The target is a bacterial lipoprotein, and the binder is a nanobody, numbered sequentially along its chain.

Target sequence: MLLAGCAKNNVTILNSGTNEWSQIQLNGGGQQFKIDGLKGGDSKGFSFKSKKEDGGVITGNLDGKEIKSEIGYFTPNIGNNIKIILDDQGGIEIKNLPVK

Starting nanobody: QVQLVESGGGSVQAGGSLRLSCVASGDTDSLDIMGWFRQAPGKEREGVAALIIKIDETYYADSVKGRFTVSLDNAKNTVYLQMNSLKPEDTALYYCAAVSSDSEAQFWDSDYDYWGQGTQVTVSA

This is the structural model for those sequences.
């Protein structure tokens, strides 16, 4: 793993709605991150390296309802740059971000 | 490896504005995240704003959202913090900080690799 080789993931979670999402967990590449609460309009970001290959998952709670979505595949050799957009209807949209 | 030098601090009246600058030098191509932290006397250092350089995404603490803006001028290797509608509660020593491409961070985590020496902001009532 010696290519200029910072295969970091950059993941942004945006609450695009008005209702708060809570108990958000982001799992991927053998890493786990938690957000206790994310108010409407707010975002949080994580920059990390995958420690192993696996499918990534986000879970969260909206109005007492637990919601889960797959967010893509993680591998130590390739960095993901994605934006996860949460809405007021329990929707979870995954977008790839352009690298500058 | 990387040096960060802040400037632009000073004293202003409440409601005023200041613009902080942080010039990065050295191996700046290895930086993934740049951000601003602050520490008031007797308090823990807290994150203020951060920017992921590669994807141009910005993040703000709840207490400054809508009043502060972080931005980057790649040509000058300079990150800015535009502070508007300043309050006495914003009085603090403001630090520029950066995360290298070899490191990991959560944006409010003080595990950043490089730190400036800080610039004082004082807001009078």
């Amino acid at each position: 793993m010696l290519l200029a080789g910072c295969a970091k993931n950059n993941v942004t979670i945006l609450n695009s709605g008005t209702n708060e999402w809570s108990q958000i967990q982001l799992n991927g590449g053998g890493q786990q991150f938690k957000i206790d609460g994310l108010k409407g309009g707010d975002s949080k970001g994580f920059s990390f390296k995958s420690k192993k290959e696996d499918g990534g998952v986000i879970t969260g709670n909206l109005d007492g309802k637990e919601i889960k979505s797959e967010i893509g595949y993680f591998t130590p050799n390739i960095g993901n740059n994605i934006k996860i957009i949460l809405d007021d209807q329990g929707g979870i949209e995954i977008k790839n971000l352009p690298v500058k | 490896q990387v040096q960060l030098v802040e400037s632009g601090g000073g004293s202003v009246q409440a409601g005023g504005s200041l613009r902080l600058s942080c010039v990065a030098s050295g191996d700046t191509d290895s930086l993934d995240i740049m951000g601003w932290f602050r520490q008031a006397p007797g308090k823990e250092r807290e994150g203020v704003a951060a920017l992921i350089i590669k994807i141009d995404e910005t993040y703000y603490a709840d207490s400054v959202k809508g009043r502060f803006t972080v931005s980057l001028d790649n040509a000058k290797n300079t990150v800015y913090l535009q502070m508007n509608s300043l309050k006495p509660e914003d009085t603090a020593l403001y630090y520029c900080a950066a995360v290298s491409s070899d490191s990991e961070a959560q944006f409010w985590d003080s595990d950043y690799d490089y730190w400036g020496q800080g610039t004082q902001v004082t807001v009078s009532a």

All structures here are computed, and every change in binding is a prediction rather than a measurement.

The first variant, I52K, is predicted to bind much worse than the starting design. The nanobody's Ile52, in CDR2, rests against target Asn10, and with lysine there the model finds no reliable placement for the binder. A compact, greasy side chain probably suits this spot better than a long, charged one.

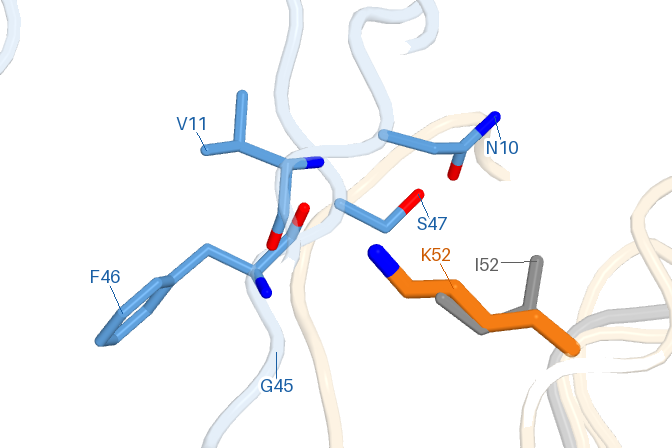
I52K overlaid on the earlier pose near target Asn10 and Gly45, with the old side chain gray, the new one orange and target residues blue. Dashes in these pictures mark polar contacts in a single prediction; the description keeps to bonds found in a majority of the models.

I33A+I55Q+S103T also gives a large predicted loss. In CDR1, Ile33 only grazes target Ser47, whereas Ile55 in CDR2 lies against target Asn10, Asn81 and Leu97, and Ser103 in CDR3 makes a backbone hydrogen bond to target Lys8. The variant has no dependable pose, and no single swap can be blamed.

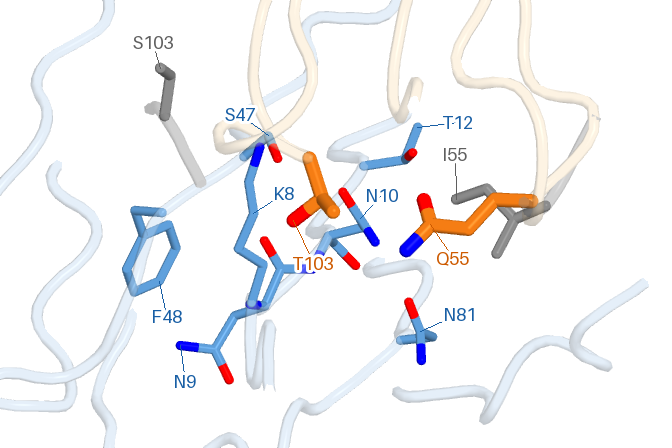
I55Q and S103T overlaid on the earlier pose, with target Lys8, Asn10 and Asn81.

With I55L+S103A+A105V, predicted affinity falls sharply. Leucine keeps position 55 hydrophobic but moves the branch point, Ala103 lacks the serine hydroxyl, and Val105 adds bulk where CDR3 skims target Ser47. These look mild, yet together they leave the docking uncertain.

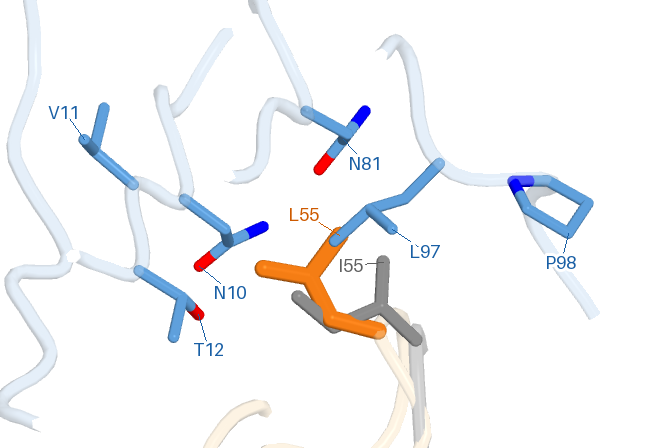
I55L overlaid on the earlier pose, with target Asn10, Asn81 and Leu97.

Y59R+S101Y+A105Y is predicted to impair binding severely, and no trustworthy complex emerges. Tyr59 in CDR2 hydrogen-bonds to target Thr12 and lies across that residue and the Ser43–Lys44–Gly45 strand, a fit arginine may not reproduce. The new CDR3 tyrosines also put large rings where small residues had only brushed the target.

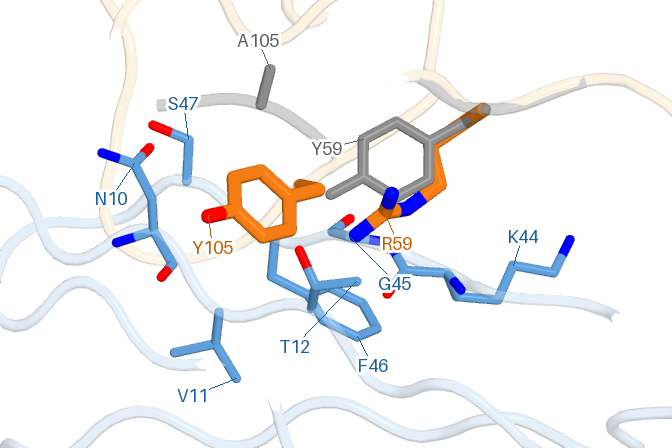
Y59R and A105Y overlaid on the earlier pose, with target Thr12, Gly45 and Ser47.

For I55T+Y59R+S101R the result is a large predicted loss, with the binding mode unresolved. Two well-packed CDR2 residues change at once, and Arg101 brings positive charge to a position near target Lys8 and Lys49. Either lost packing or repulsion could contribute.

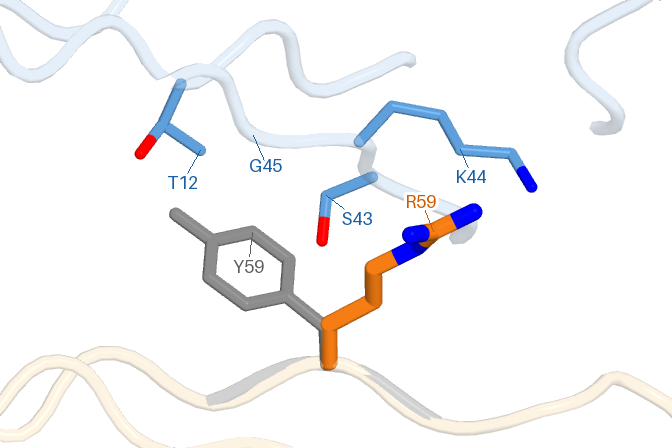
Y59R overlaid on the earlier pose, with target Thr12, Ser43, Lys44 and Gly45.

F107H alone is predicted to be very harmful. Phe107 in CDR3 makes only glancing contact with target Gly45 and Phe46, and the histidine variant cannot be placed reliably. Such light contacts do not explain so large an effect.

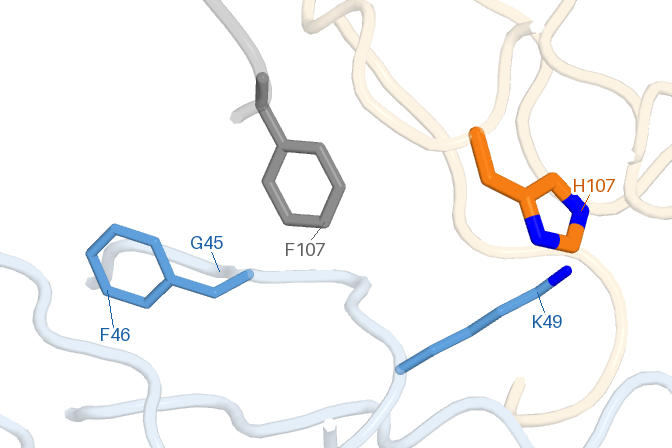
F107H overlaid on the earlier pose, with target Gly45 and Phe46.

I55Y is predicted to bind worse, a clear loss though less severe than those above. Its pose is uncertain, but the pocket formed by target Asn10, Asn81 and Leu97 may accommodate isoleucine's branched shape better than a broad ring.

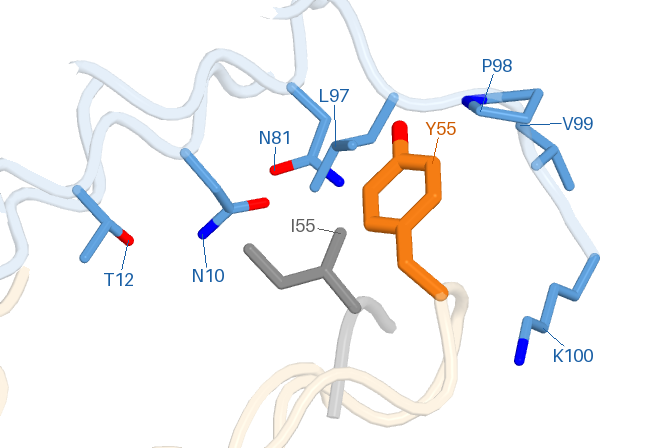
I55Y with target Asn10, Asn81 and Leu97.

Predicted affinity drops steeply with I55N+A105N+F107Y. Asparagine replaces the hydrophobic side chain beside target Leu97, while the two CDR3 swaps add polar groups near target Gly45 to Ser47. Without a credible pose, their effects cannot be separated.

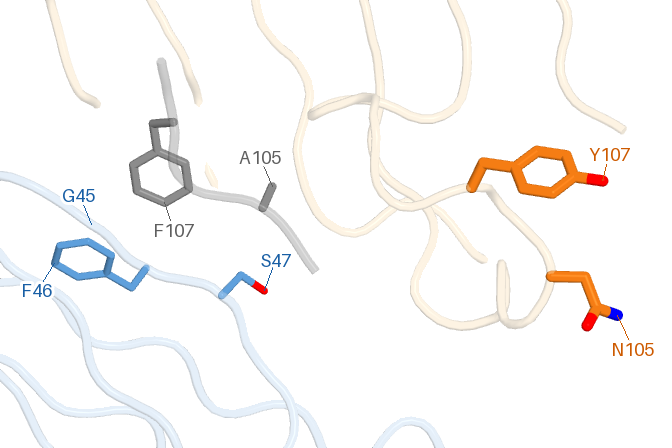
F107Y and A105N overlaid on the earlier pose, with target Gly45, Phe46 and Ser47.

D32L+Y59K+D102R is predicted to bind far worse, and it too fails to dock convincingly. It removes the salt bridge from Asp32 in CDR1 to target Lys8, takes away the Tyr59 ring, and reverses the charge of Asp102, which has a backbone hydrogen bond to target Lys49. Trading acids for bases probably suits this lysine-rich surface poorly.

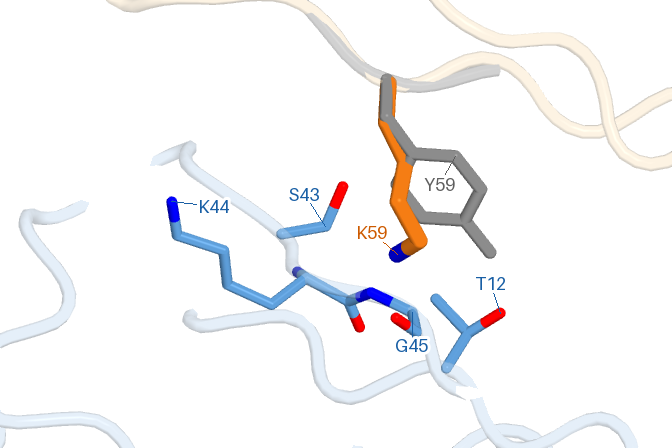
Y59K overlaid on the earlier pose, with target Thr12 and Ser43 to Gly45.

V99T+S100T+F107Y, all in CDR3, is predicted to be harmless, with no clear gain. Thr99 still grazes target Lys8, and Thr100 keeps the backbone hydrogen bond to it. Tyr107 engages more than phenylalanine did, hydrogen-bonding to target Thr12, packing against Thr12 and Gly45, and pairing backbone to backbone with Gly45.

The pose also shifts. The binder's Lys54 gains a hydrogen bond to the target's Lys8 backbone, Glu57 meets target Leu97, and Asp102 forms a salt bridge with target Lys49. Meanwhile Ile52, Lys54 and Tyr59 lose their packing on target Asn10, Val99 and Ser43, respectively. The changes seem to cancel, and the starting design remains the running best.

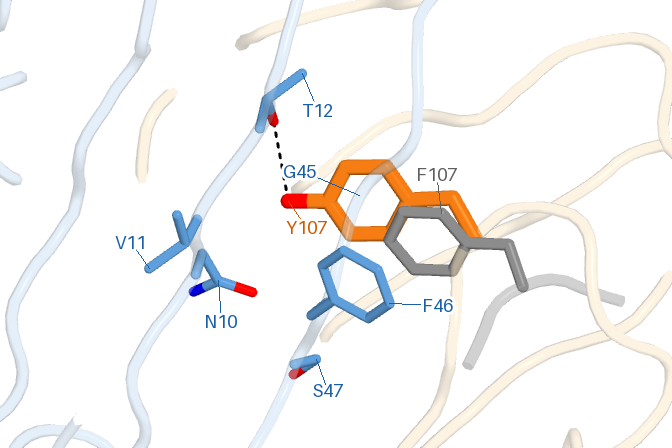
F107Y with target Thr12, Gly45 and Phe46.

D32Q+Y59L+D102V brings a large predicted loss and no settled pose. No positive charge is added this time, but the acids near target Lys8 and Lys49 are gone, and leucine cannot supply tyrosine's hydrogen bond to target Thr12. Any of these could matter.

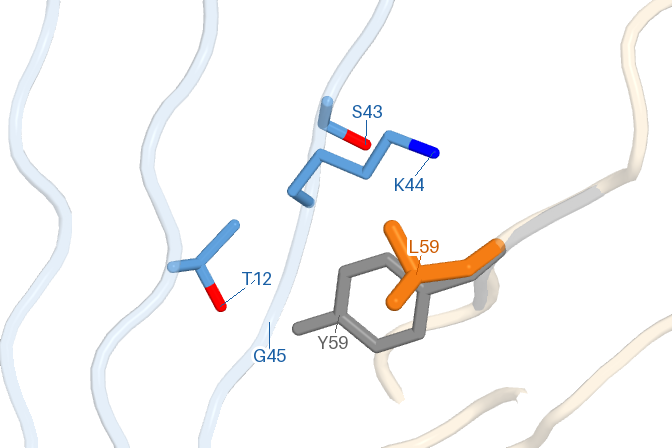
Y59L overlaid on the earlier pose, with target Thr12 and Ser43 to Gly45.

S101P+Q106E+F107V is predicted to improve binding and becomes the running best. Val107 packs against target Gly45 and forms a backbone-to-backbone hydrogen bond with it, where phenylalanine had hardly made contact. Glu106 lies on target Phe46 as glutamine did, and Pro101 only brushes target Lys8 and Lys49. Elsewhere, Asp32 gains packing on target Lys8, while Ser100 loses its backbone hydrogen bond to that lysine.

Valine favors an extended backbone, proline stiffens a loop, and glutamate complements a basic surface, so each could help. None is tested alone, and the credit belongs to the set.

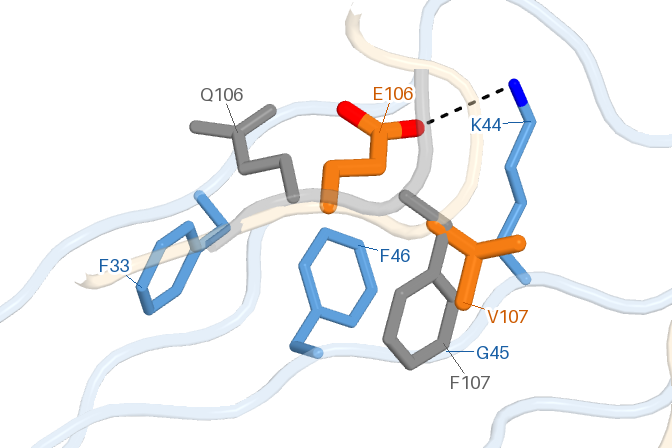
Q106E and F107V with target Lys44, Gly45 and Phe46.

E104D, made on that design, gives a large predicted gain and is carried forward as the new running best. Like the glutamate, Asp104 in CDR3 hydrogen-bonds to target Gln31 and packs against Phe48, but it adds a hydrogen bond to the backbone of target Lys49. The charge is unchanged, so the likely advantage is geometric: one methylene fewer leaves a less flexible side chain at a better length for this site.

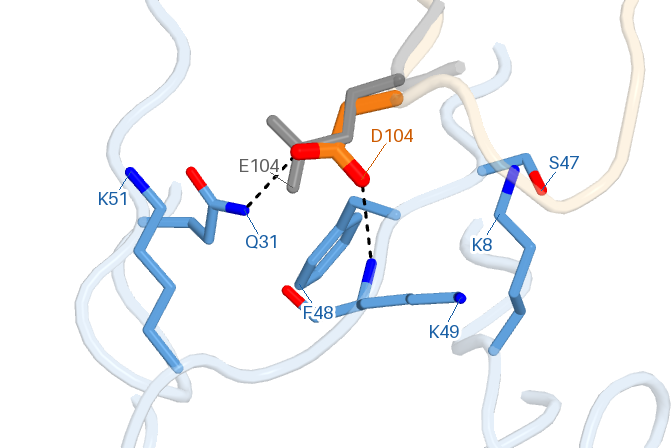
E104D with target Gln31, Phe48 and Lys49.

Y59R by itself is predicted to bind much worse than the running best, with no reliable pose. This isolates a swap previously seen only in combinations. Arginine can donate hydrogen bonds, but it probably cannot match the way tyrosine covers the target's Ser43–Gly45 strand while reaching Thr12, and it puts positive charge near target Lys44.

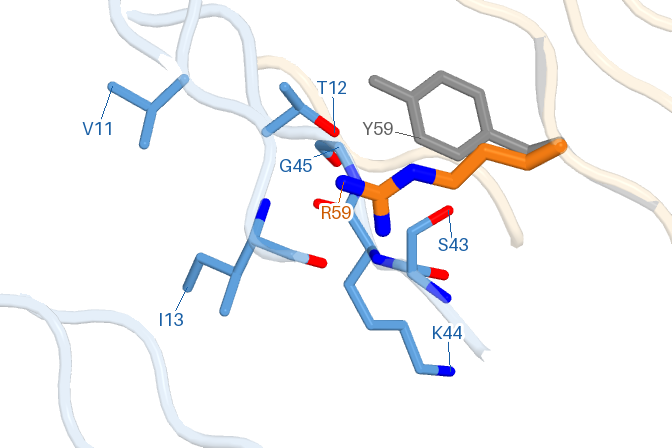
Y59R overlaid on the earlier pose, with target Thr12 and Ser43 to Gly45.

D32G+E57R+W108F is predicted to be strongly harmful and leaves the complex poorly defined. In the running best, Asp32 packs and pairs with target Lys8 and hydrogen-bonds to Ser47, none of which glycine has a side chain to do. Glu57 in CDR2 rests on target Thr12 and forms a salt bridge with Lys83, which arginine would be expected to repel. Phe108 offers target Lys44 a smaller ring than the CDR3 tryptophan did.

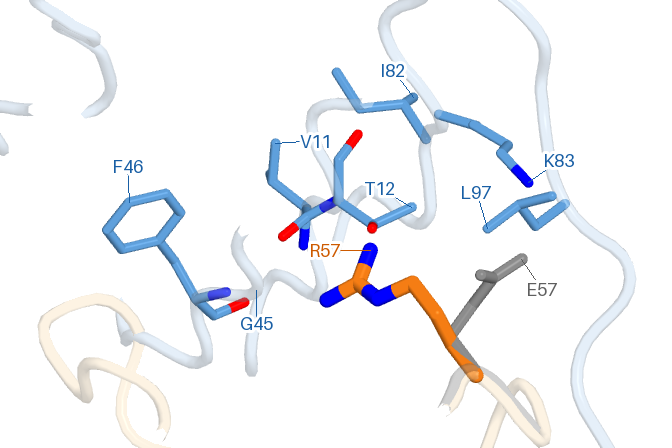
E57R overlaid on the earlier pose, with target Thr12, Lys83 and Leu97.

With D32Q+Y59I+S100I, predicted affinity again falls a long way, and the placement is doubtful. Glutamine cannot keep the salt bridge to target Lys8, Ile59 has neither ring nor hydroxyl for target Thr12, and Ile100 enlarges a residue that now only skims target Lys8. The shared loss fits a preference for Asp32 and Tyr59 without isolating either.

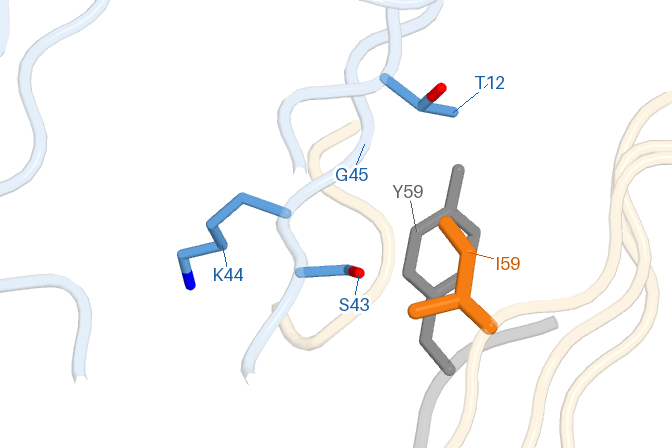
Y59I with target Thr12, Ser43, Lys44 and Gly45.

I55L+V107T+W108Y is predicted to impair binding greatly, and here the nanobody adopts a different pose. Leu55 keeps target Leu97 but trades Asn10 and Asn81 for Lys95. Thr107 loses its packing and backbone pairing with target Gly45 and merely grazes Lys34, while Tyr108 lies on target Lys34 and Asp36 instead of Lys44. Even swaps between similar residues can, in combination, move the whole binder.

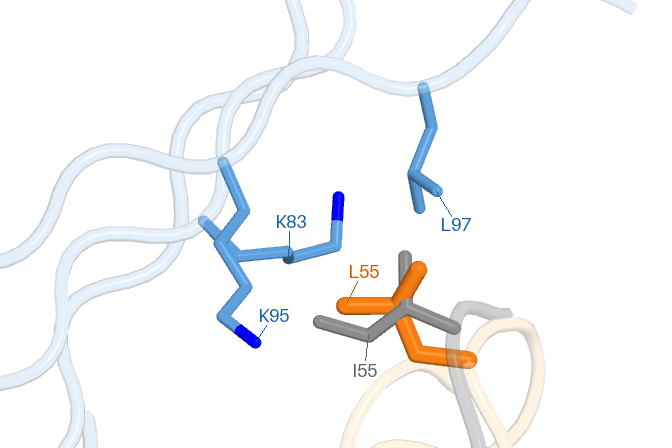
I55L with the old binder laid onto the new pose, beside target Lys83, Lys95 and Leu97.

I55Q on its own gives a large predicted loss, with no convincing pose. A flexible, polar amide replaces the isoleucine that sits among target Asn10, Asn81 and Leu97. Together with the tyrosine result, this suggests that the pocket favors a compact hydrophobic shape despite its two asparagines.

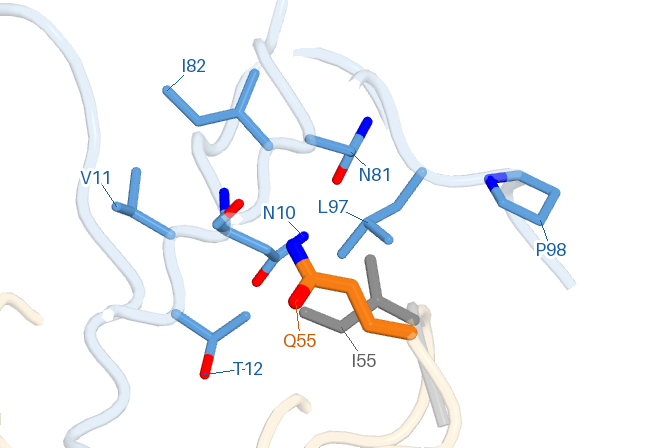
I55Q overlaid on the earlier pose, with target Asn10, Asn81 and Leu97.

The best design overall carries S101P+E104D+Q106E+F107V, all in CDR3. It is predicted to bind much better than the starting nanobody, although its modelled interface is only moderately confident.

Final nanobody: QVQLVESGGGSVQAGGSLRLSCVASGDTDSLDIMGWFRQAPGKEREGVAALIIKIDETYYADSVKGRFTVSLDNAKNTVYLQMNSLKPEDTALYYCAAVSPDSDAEVWDSDYDYWGQGTQVTVSA

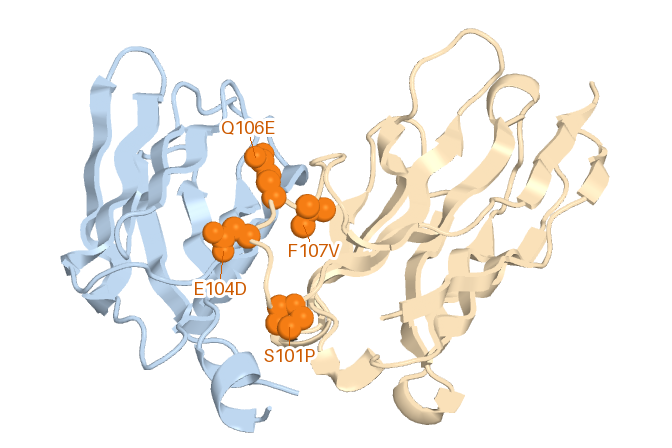
The final complex, with the target pale blue, the binder pale orange and the side chains that differ from the start as orange spheres.

For this target, the predictions favor keeping the CDR2 packing: isoleucine at binder position 52 against target Asn10, isoleucine at 55 among Asn10, Asn81 and Leu97, and tyrosine at 59 across Thr12 and the Ser43–Gly45 strand. Each has single-swap support, and every variant that alters one is predicted to bind worse.

They also favor acids facing the target's lysines, with binder Asp32, Asp56, Glu57 and Asp102 paired to Lys8, Lys100, Lys83 and Lys49, respectively. That advice rests on modelled contacts and combined swaps, and Asp56 is never varied.

In CDR3, the best-supported gain is a short acid at 104, reaching target Gln31 and the Lys49 backbone. Pro101, Glu106 and Val107 are favored as a group, in a loop whose Ala105 and Val107 pair with the target backbone at Ser47 and Gly45, while Trp108 covers target Lys44. The predictions argue against new positive charges near the target's lysines, polar or bulky replacements for Ile55, losing the Tyr59 ring, and histidine at 107.